Nanobody design against UPF0147 protein DRJ52_05025

The target is UPF0147 protein DRJ52_05025 from a Thermoprotei archaeon, possibly one domain of it: MAYENIFAQVLLILRRVSEDPGVPRNIRRSANEAAKTIQRKDLTPGLKAANAISILEEAAQDPNIPLFARTALWQAISLLEQVKD

The starting nanobody, numbered sequentially along its chain rather than by an antibody scheme: QVQLVESGGGLVQAGGSLRLSCAASGSVSSIEVVGWYRQAPGKERELVAAILLSIGRTYYADSVKGRFTISRDNAKNTVYLQMNSLKPEDTAVYYCAALLYGEKDEYWGQGTQVTVSS

Co-folded model of the target and the binder:
């Protein structure tokens, strides 16, 4: 009922980014950090989303990130922006 | 597959403006993101601006923030780069690139020269 489907879609995107060797290590690490954040049991959905967005927005501004990875991060951010407390 | 054609480049005095166009044809409904890159002589190609077509989210390189604006016209399958307050440092060949859904490699235009005189 809540935002489980949104978080599931975001996790799929973030896993694809974190497991792709064509993505720079720092970006893969950021994707993993965001994925861990949205799986925390001690945060509200809005806090999970806000914290994950902060991590992903910083990564998506990296000038060296490949365009396909930047696009994937943007898609995850767009989904997370739908989450509200 | 898509074909991209850039236009709008030229010679302009510092402080001036140009609008670049990137016209797309072919499988245009499959384009997910469009980016503008530039390459100055002796330098590596850099991403200047990009737009995610589904939601309009944008990126700008720090060197062009506040001066350049990327936009789209869906009816014409065209993405624009409005370049204001141009500086000699903006002199480069400008390329548009498109990434299609599910693909990792971009399709590229042939480039358009922008020269900013001091």
């Amino acid at each position: 009922m809540a935002y489980e489907n949104i978080f599931a879609q975001v996790l799929l995107i973030l896993r694809r980014v974190s497991e792709d060797p064509g993505v720079p290590r720092n970006i893969r690490r950021s994707a993993n950090e965001a994925a861990k954040t949205i799986q925390r049991k001690d945060l509200t959905p809005g806090l999970k989303a806000a914290n994950a967005i902060s991590i992903l927005e910083e990564a998506a501004q990296d000038p060296n990130i490949p365009l396909f990875a930047r696009t994937a991060l943007w898609q995850a951010i767009s989904l997370l922006e739908q989450v509200k407390d | 597959q898509v074909q991209l054609v850039e236009s709008g480049g030229g010679l302009v005095q510092a402080g001036g403006s140009l609008r670049l166009s990137c016209a797309a044809s072919g499988s245009v409904s499959s384009i997910e993101v469009v980016g503008w890159y530039r390459q100055a002589p002796g330098k590596e190609r850099e991403l200047v601006a990009a737009i995610l077509l589904s939601i309009g989210r944008t990126y700008y390189a720090d060197s062009v923030k506040g001066r350049f604006t990327i936009s789209r016209d869906n009816a014409k399958n065209t993405v624009y780069l409005q370049m204001n307050s141009l500086k000699p440092e903006d002199t480069a060949v400008y390329y548009c690139a498109a990434l299609l859904y599910g693909e990792k490699d971009e399709y590229w235009g042939q480039g358009t020269q922008v020269t900013v005189s001091s």

All structures and effects on binding described here are predictions, presumably reasonable ones, and none has been measured.

K104M, in CDR3 of the starting nanobody, is predicted to destabilize the complex severely. The lysine forms a salt bridge with target loop residue D20 and rests against target F68, whereas the methionine variant cannot be placed on the target with confidence. Methionine is similarly long but uncharged, so the charge probably matters. The starting design remains the current lead.

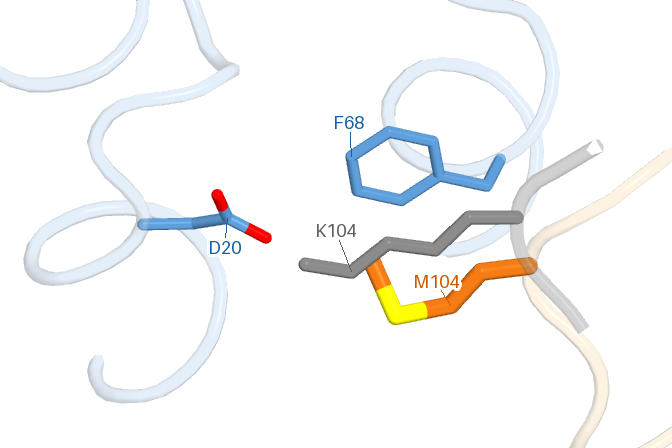
K104M beside target D20 and F68, with the old side chain in gray, the new one in orange and target residues in blue. Only one of the repeated predictions is pictured each time, with dashes for its possible hydrogen bonds; the text follows the consensus of the predictions, so the two can differ.

The CDR2 mutation R57Y is predicted to stabilize the complex and becomes the current lead. The arginine's salt bridges to target E57 and E81 disappear, but the tyrosine keeps contact with target W74 and adds I77 and S78. Binder L47 also reaches W74, while binder Y59 leaves target R70. Broader packing on this helical surface may compensate for the lost charge pairing.

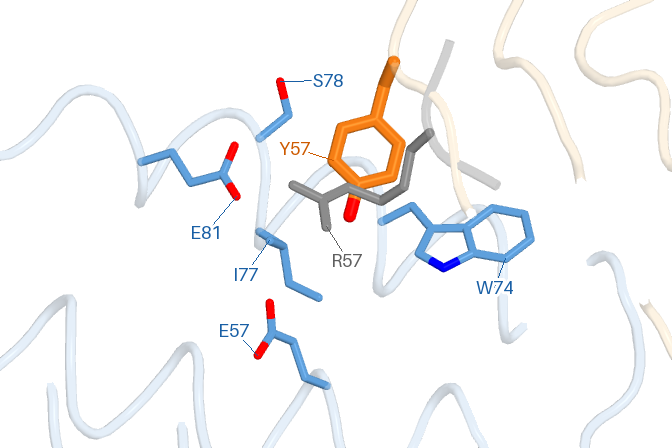
R57Y with target E57, W74, I77, S78 and E81.

With K104Y, the complex is predicted to be less stable, and the lysine stays. Tyrosine still meets target F68 and hydrogen-bonds to D20, but a neutral hydroxyl appears to be an incomplete substitute for a positive charge facing that aspartate.

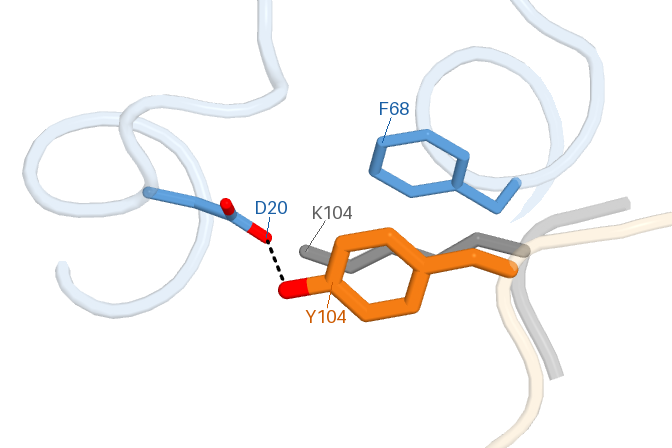
K104Y with target D20 and F68.

V33T, in CDR1, is predicted to stabilize the complex and is carried forward. Valine makes nonpolar contact with target L67 and T71. Threonine, nearly the same shape, keeps L67 and hydrogen-bonds to T71, and binder L99 now reaches T71 too. A hydroxyl that finds a partner without adding bulk plausibly explains the gain, even though binder Y57 loses target S78.

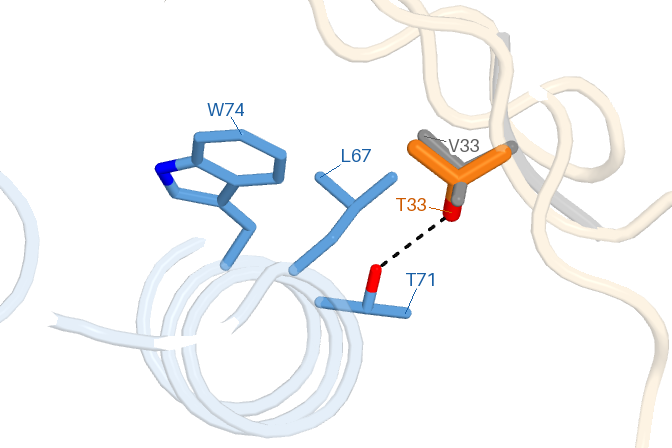
V33T with target L67, T71 and W74.

For Y59L in CDR2, the prediction is a strongly destabilized complex, so the current lead stands. Leucine touches target W74, as the tyrosine does, and adds R70, but binder L47 comes away from W74 and binder L52 from target Q75. The flat aromatic ring may support the surrounding packing in a way that a shorter, branched side chain cannot.

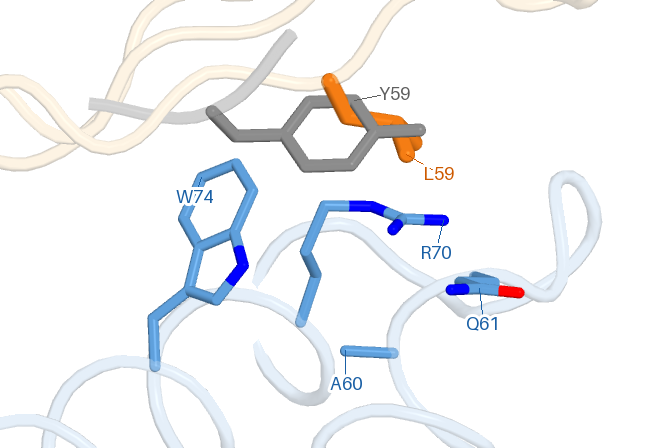
Y59L with target A60, Q61, R70 and W74.

E32Q, in CDR1, leaves predicted stability about the same and is not adopted. Both side chains lie against target T71, but only glutamate hydrogen-bonds to target Q75. That bond seems to contribute little.

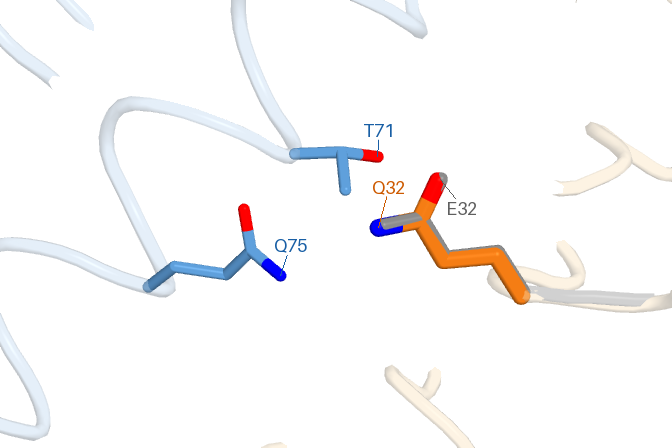
E32Q with target T71 and Q75.

The CDR3 candidate L99Y is predicted to destabilize the complex and is set aside. Tyrosine covers the same target residues as leucine: L67, F68 and T71. Binder E106 gains a hydrogen bond to the backbone of target L67 and binder L52 meets target W74, while binder E32 loses T71. These shifts do not clearly explain the result, though the larger, more polar side chain may fit the patch less well.

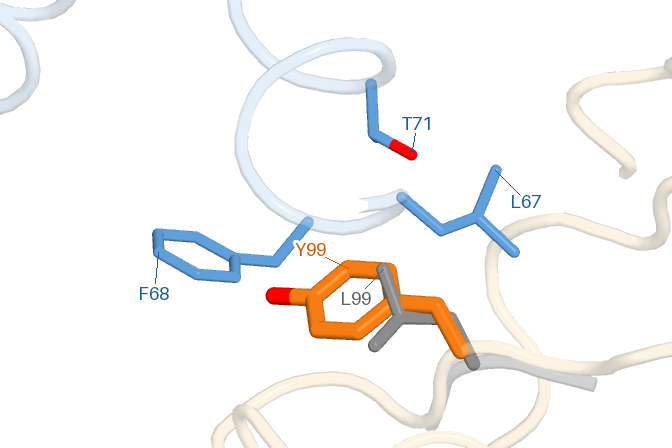
L99Y with target L67, F68 and T71.

No appreciable change in stability is predicted for L99I, and the current lead keeps its leucine. Isoleucine preserves the contacts with target L67, F68 and T71, suggesting that either aliphatic shape suits this largely hydrophobic patch. The bond from binder E106 to the target L67 backbone appears again, without evident benefit.

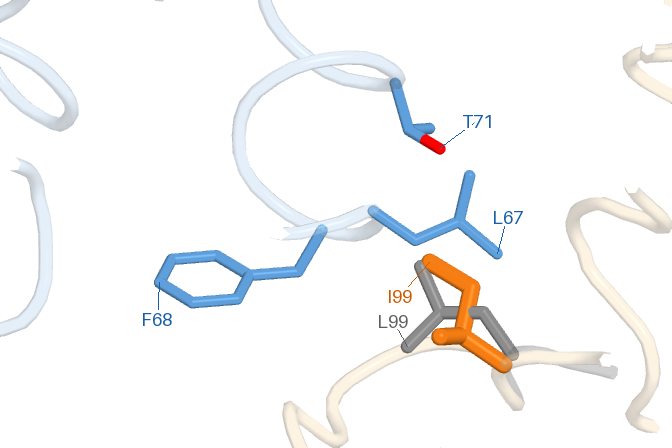
L99I with target L67, F68 and T71.

Together, A50G/I55S/L99S are predicted to destabilize the complex, and none is kept. In CDR2, glycine 50 all but loses the alanine's contact with target W74, while serine 55 hydrogen-bonds to target S78, which the isoleucine only grazes. In CDR3, serine 99 retains target L67 but gives up F68 and T71. Reduced hydrophobic coverage is a likely cost, but the effect cannot be assigned to one mutation.

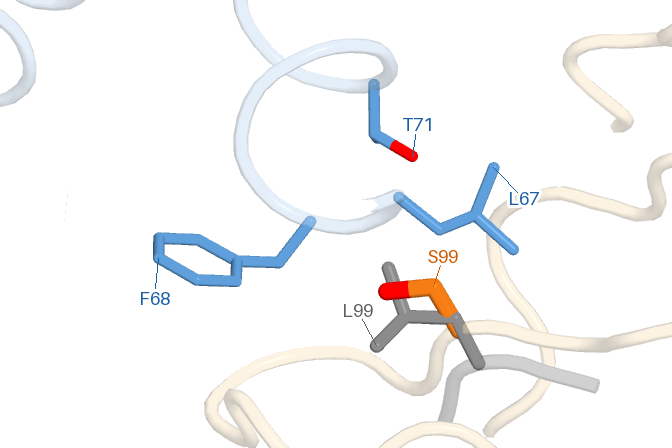
L99S with target L67, F68 and T71.

The combination E32Q/Y57R/E106D is predicted to stabilize the complex, making it the current lead. Glutamine 32 keeps target T71 without the bond to Q75, and aspartate 106 in CDR3 sits against target L67 as the glutamate does. The restored arginine 57 pairs with target E57 and E81 while retaining the tyrosine's contacts with W74 and I77. Nearby, binder L52 gains target W74 and binder Y59 gains P63 and R70, as binder L47 and A50 draw back.

Combining charge pairing with packing could be favorable, but no mutation is isolated here. Since tyrosine comes out ahead at position 57 in the earlier background, the preference may depend on the rest of the binder.

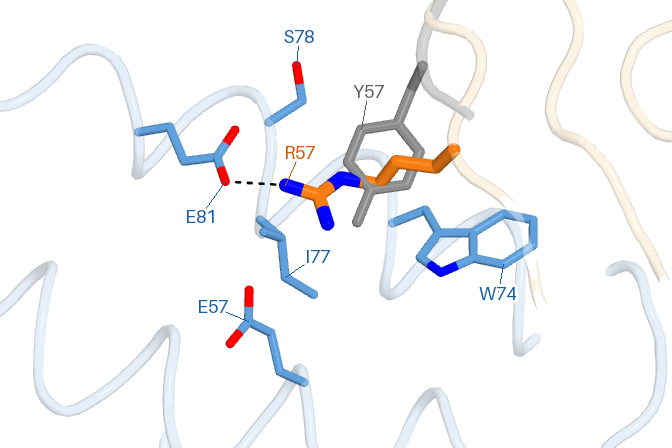
Y57R with target E57, W74, I77, S78 and E81.

A large predicted destabilization follows from A50L, which is dropped. The alanine only skims target L67, R70 and W74. Leucine presses against R70, as binder L47 now does, while binder Y59 loses target P63 and R70. The extra bulk probably displaces more useful packing than it supplies.

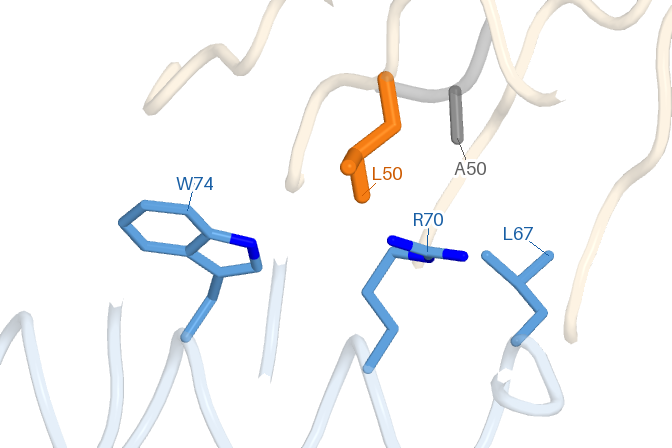
A50L with target L67, R70 and W74.

Q32E/Y101D/D106E is predicted to leave the complex about as stable as before, and the current lead is unchanged. Glutamate 32 recovers the hydrogen bond to target Q75, glutamate 106 stays on target L67, and neither residue at CDR3 position 101 holds a lasting target contact. Unless their effects cancel, these positions are fairly tolerant.

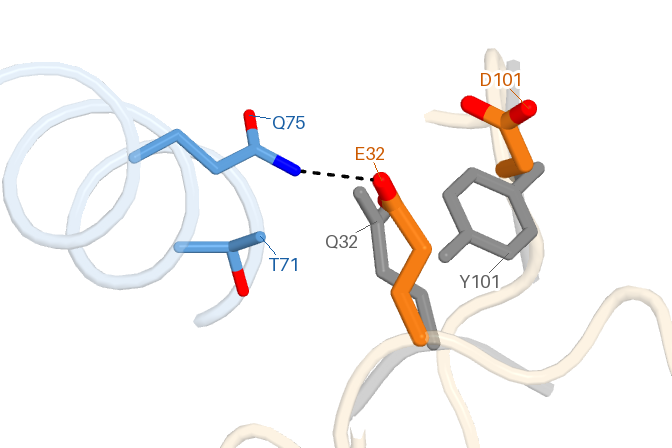
Q32E and Y101D with target T71 and Q75.

A97I, at the base of CDR3, is predicted to destabilize the complex greatly and is not retained. Isoleucine turns the alanine's marginal contact with target L67 into a full one, which does not explain the loss. A bulky branched residue may crowd the interface or the base of the loop.

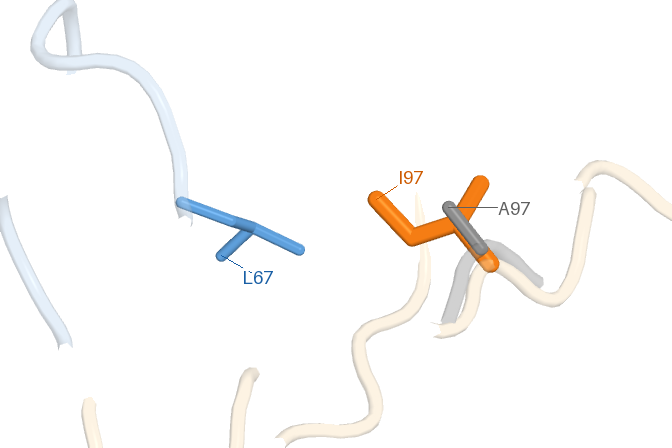
A97I with target L67.

Shortening a CDR2 side chain with L52V is predicted to destabilize the complex sharply, so leucine stays. Valine still touches target W74, but binder A50 now meets W74 as well, binder L47 meets target R70, and binder Y59 loses target P63. Leucine's extra reach may hold the two surfaces in a better alignment.

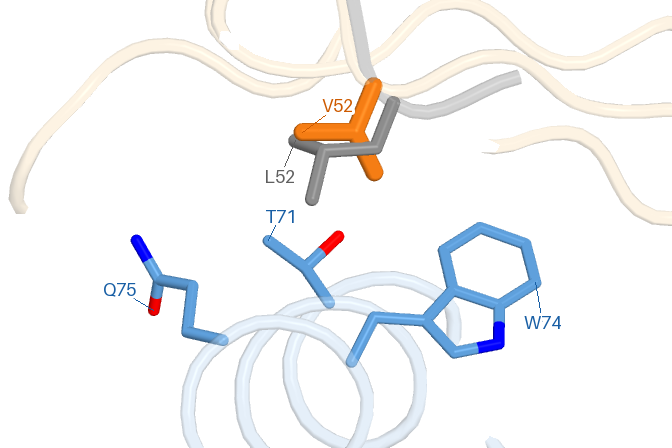
L52V with target T71, W74 and Q75.

The complex is also predicted to be far less stable with Y59R, which is discarded. In the current lead, the tyrosine spans target Q61, P63, R70 and W74. Arginine keeps W74 and forms a salt bridge with target E57 but abandons the others. Taken with Y59L, this suggests that neither an aliphatic group nor a new charge pair replaces the broad ring.

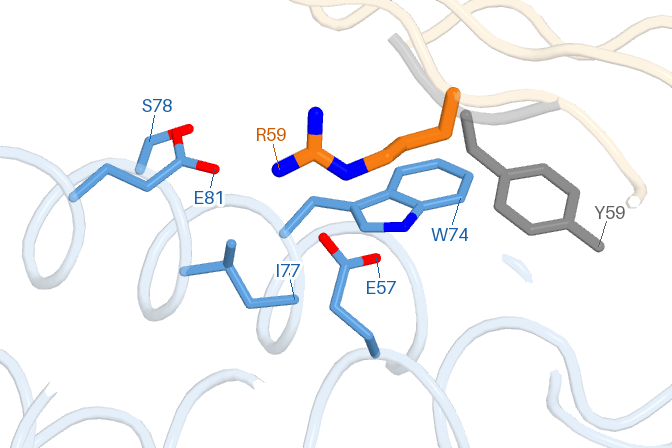
Y59R, with the old binder overlaid on the new pose, beside target E57, W74, I77, S78 and E81.

Q32L is predicted neither to stabilize nor to destabilize the complex noticeably, and glutamine is retained. Leucine lies against target T71 just as glutamine and glutamate do, so polarity seems to matter little here.

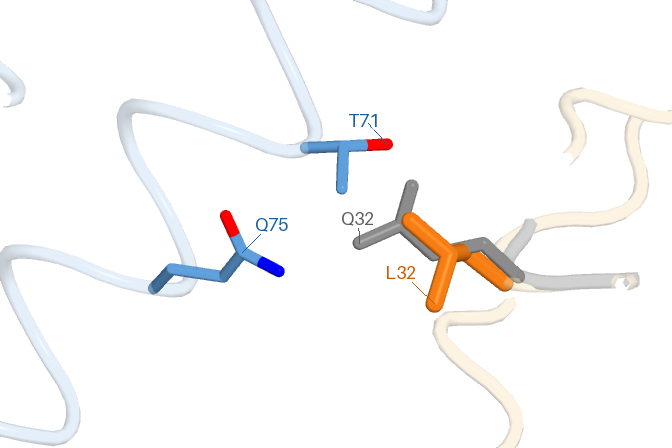
Q32L with target T71 and Q75.

G35D, in CDR1, is predicted to destabilize the complex heavily and is not carried forward. The glycine sits just within reach of target L67, and with aspartate no reliable binding arrangement emerges. Forcing a charged side chain into a tight space beside a leucine is a plausible cause.

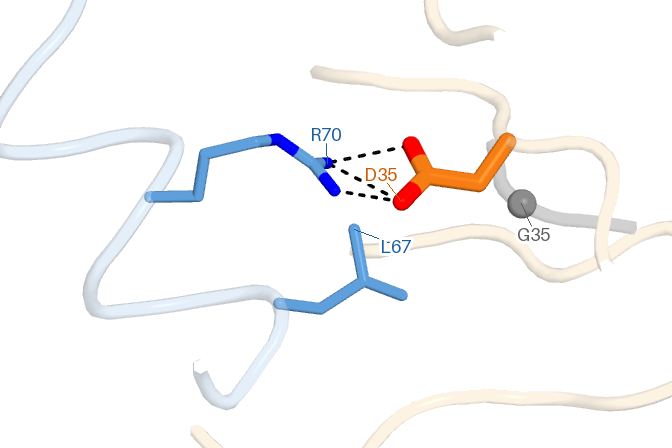
G35D with target L67 and R70.

The best design overall carries E32Q/V33T/E106D, with arginine back at position 57. It has a confidently modelled interface and is predicted to form a far more stable complex than the starting nanobody.

Its sequence is: QVQLVESGGGLVQAGGSLRLSCAASGSVSSIQTVGWYRQAPGKERELVAAILLSIGRTYYADSVKGRFTISRDNAKNTVYLQMNSLKPEDTAVYYCAALLYGEKDDYWGQGTQVTVSS

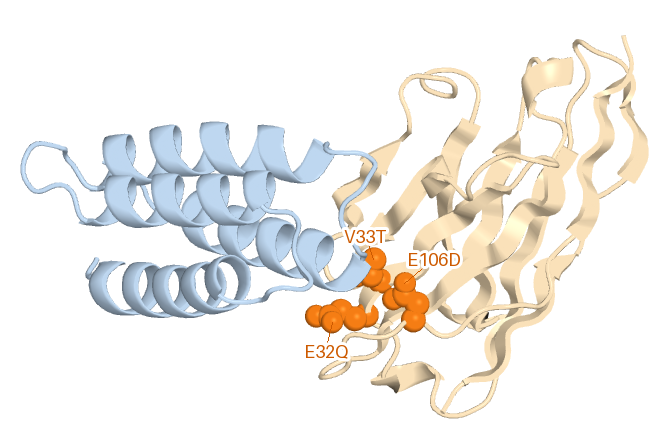
The final complex, with the target in pale blue, the binder in pale orange and the side chains that differ from the start as orange spheres.

The predictions favor a binder that covers the target's helical surface around L67, F68, T71 and W74 with closely fitted side chains. At binder position 99 they favor leucine or isoleucine over tyrosine, with framework Y37 also resting on target L67. Position 33 does better with threonine, which hydrogen-bonds to target T71, than with valine. Around target W74, they favor leucine at binder position 52 and the broad ring of tyrosine at 59.

Positive charge is favored at binder position 104, opposite target D20. Arginine at 57 pairs with target E57 and E81 in the best design, although tyrosine is a credible alternative. Position 32 accepts glutamate, glutamine or leucine, and positions 101 and 106 appear tolerant on the weaker evidence of combined mutations.

The predictions argue against adding bulk or charge at binder G35, enlarging A50 or A97, shortening L52, removing the ring of Y59 and neutralizing K104. An added contact or salt bridge does not by itself signal a gain on this target, especially when it comes at the expense of existing packing.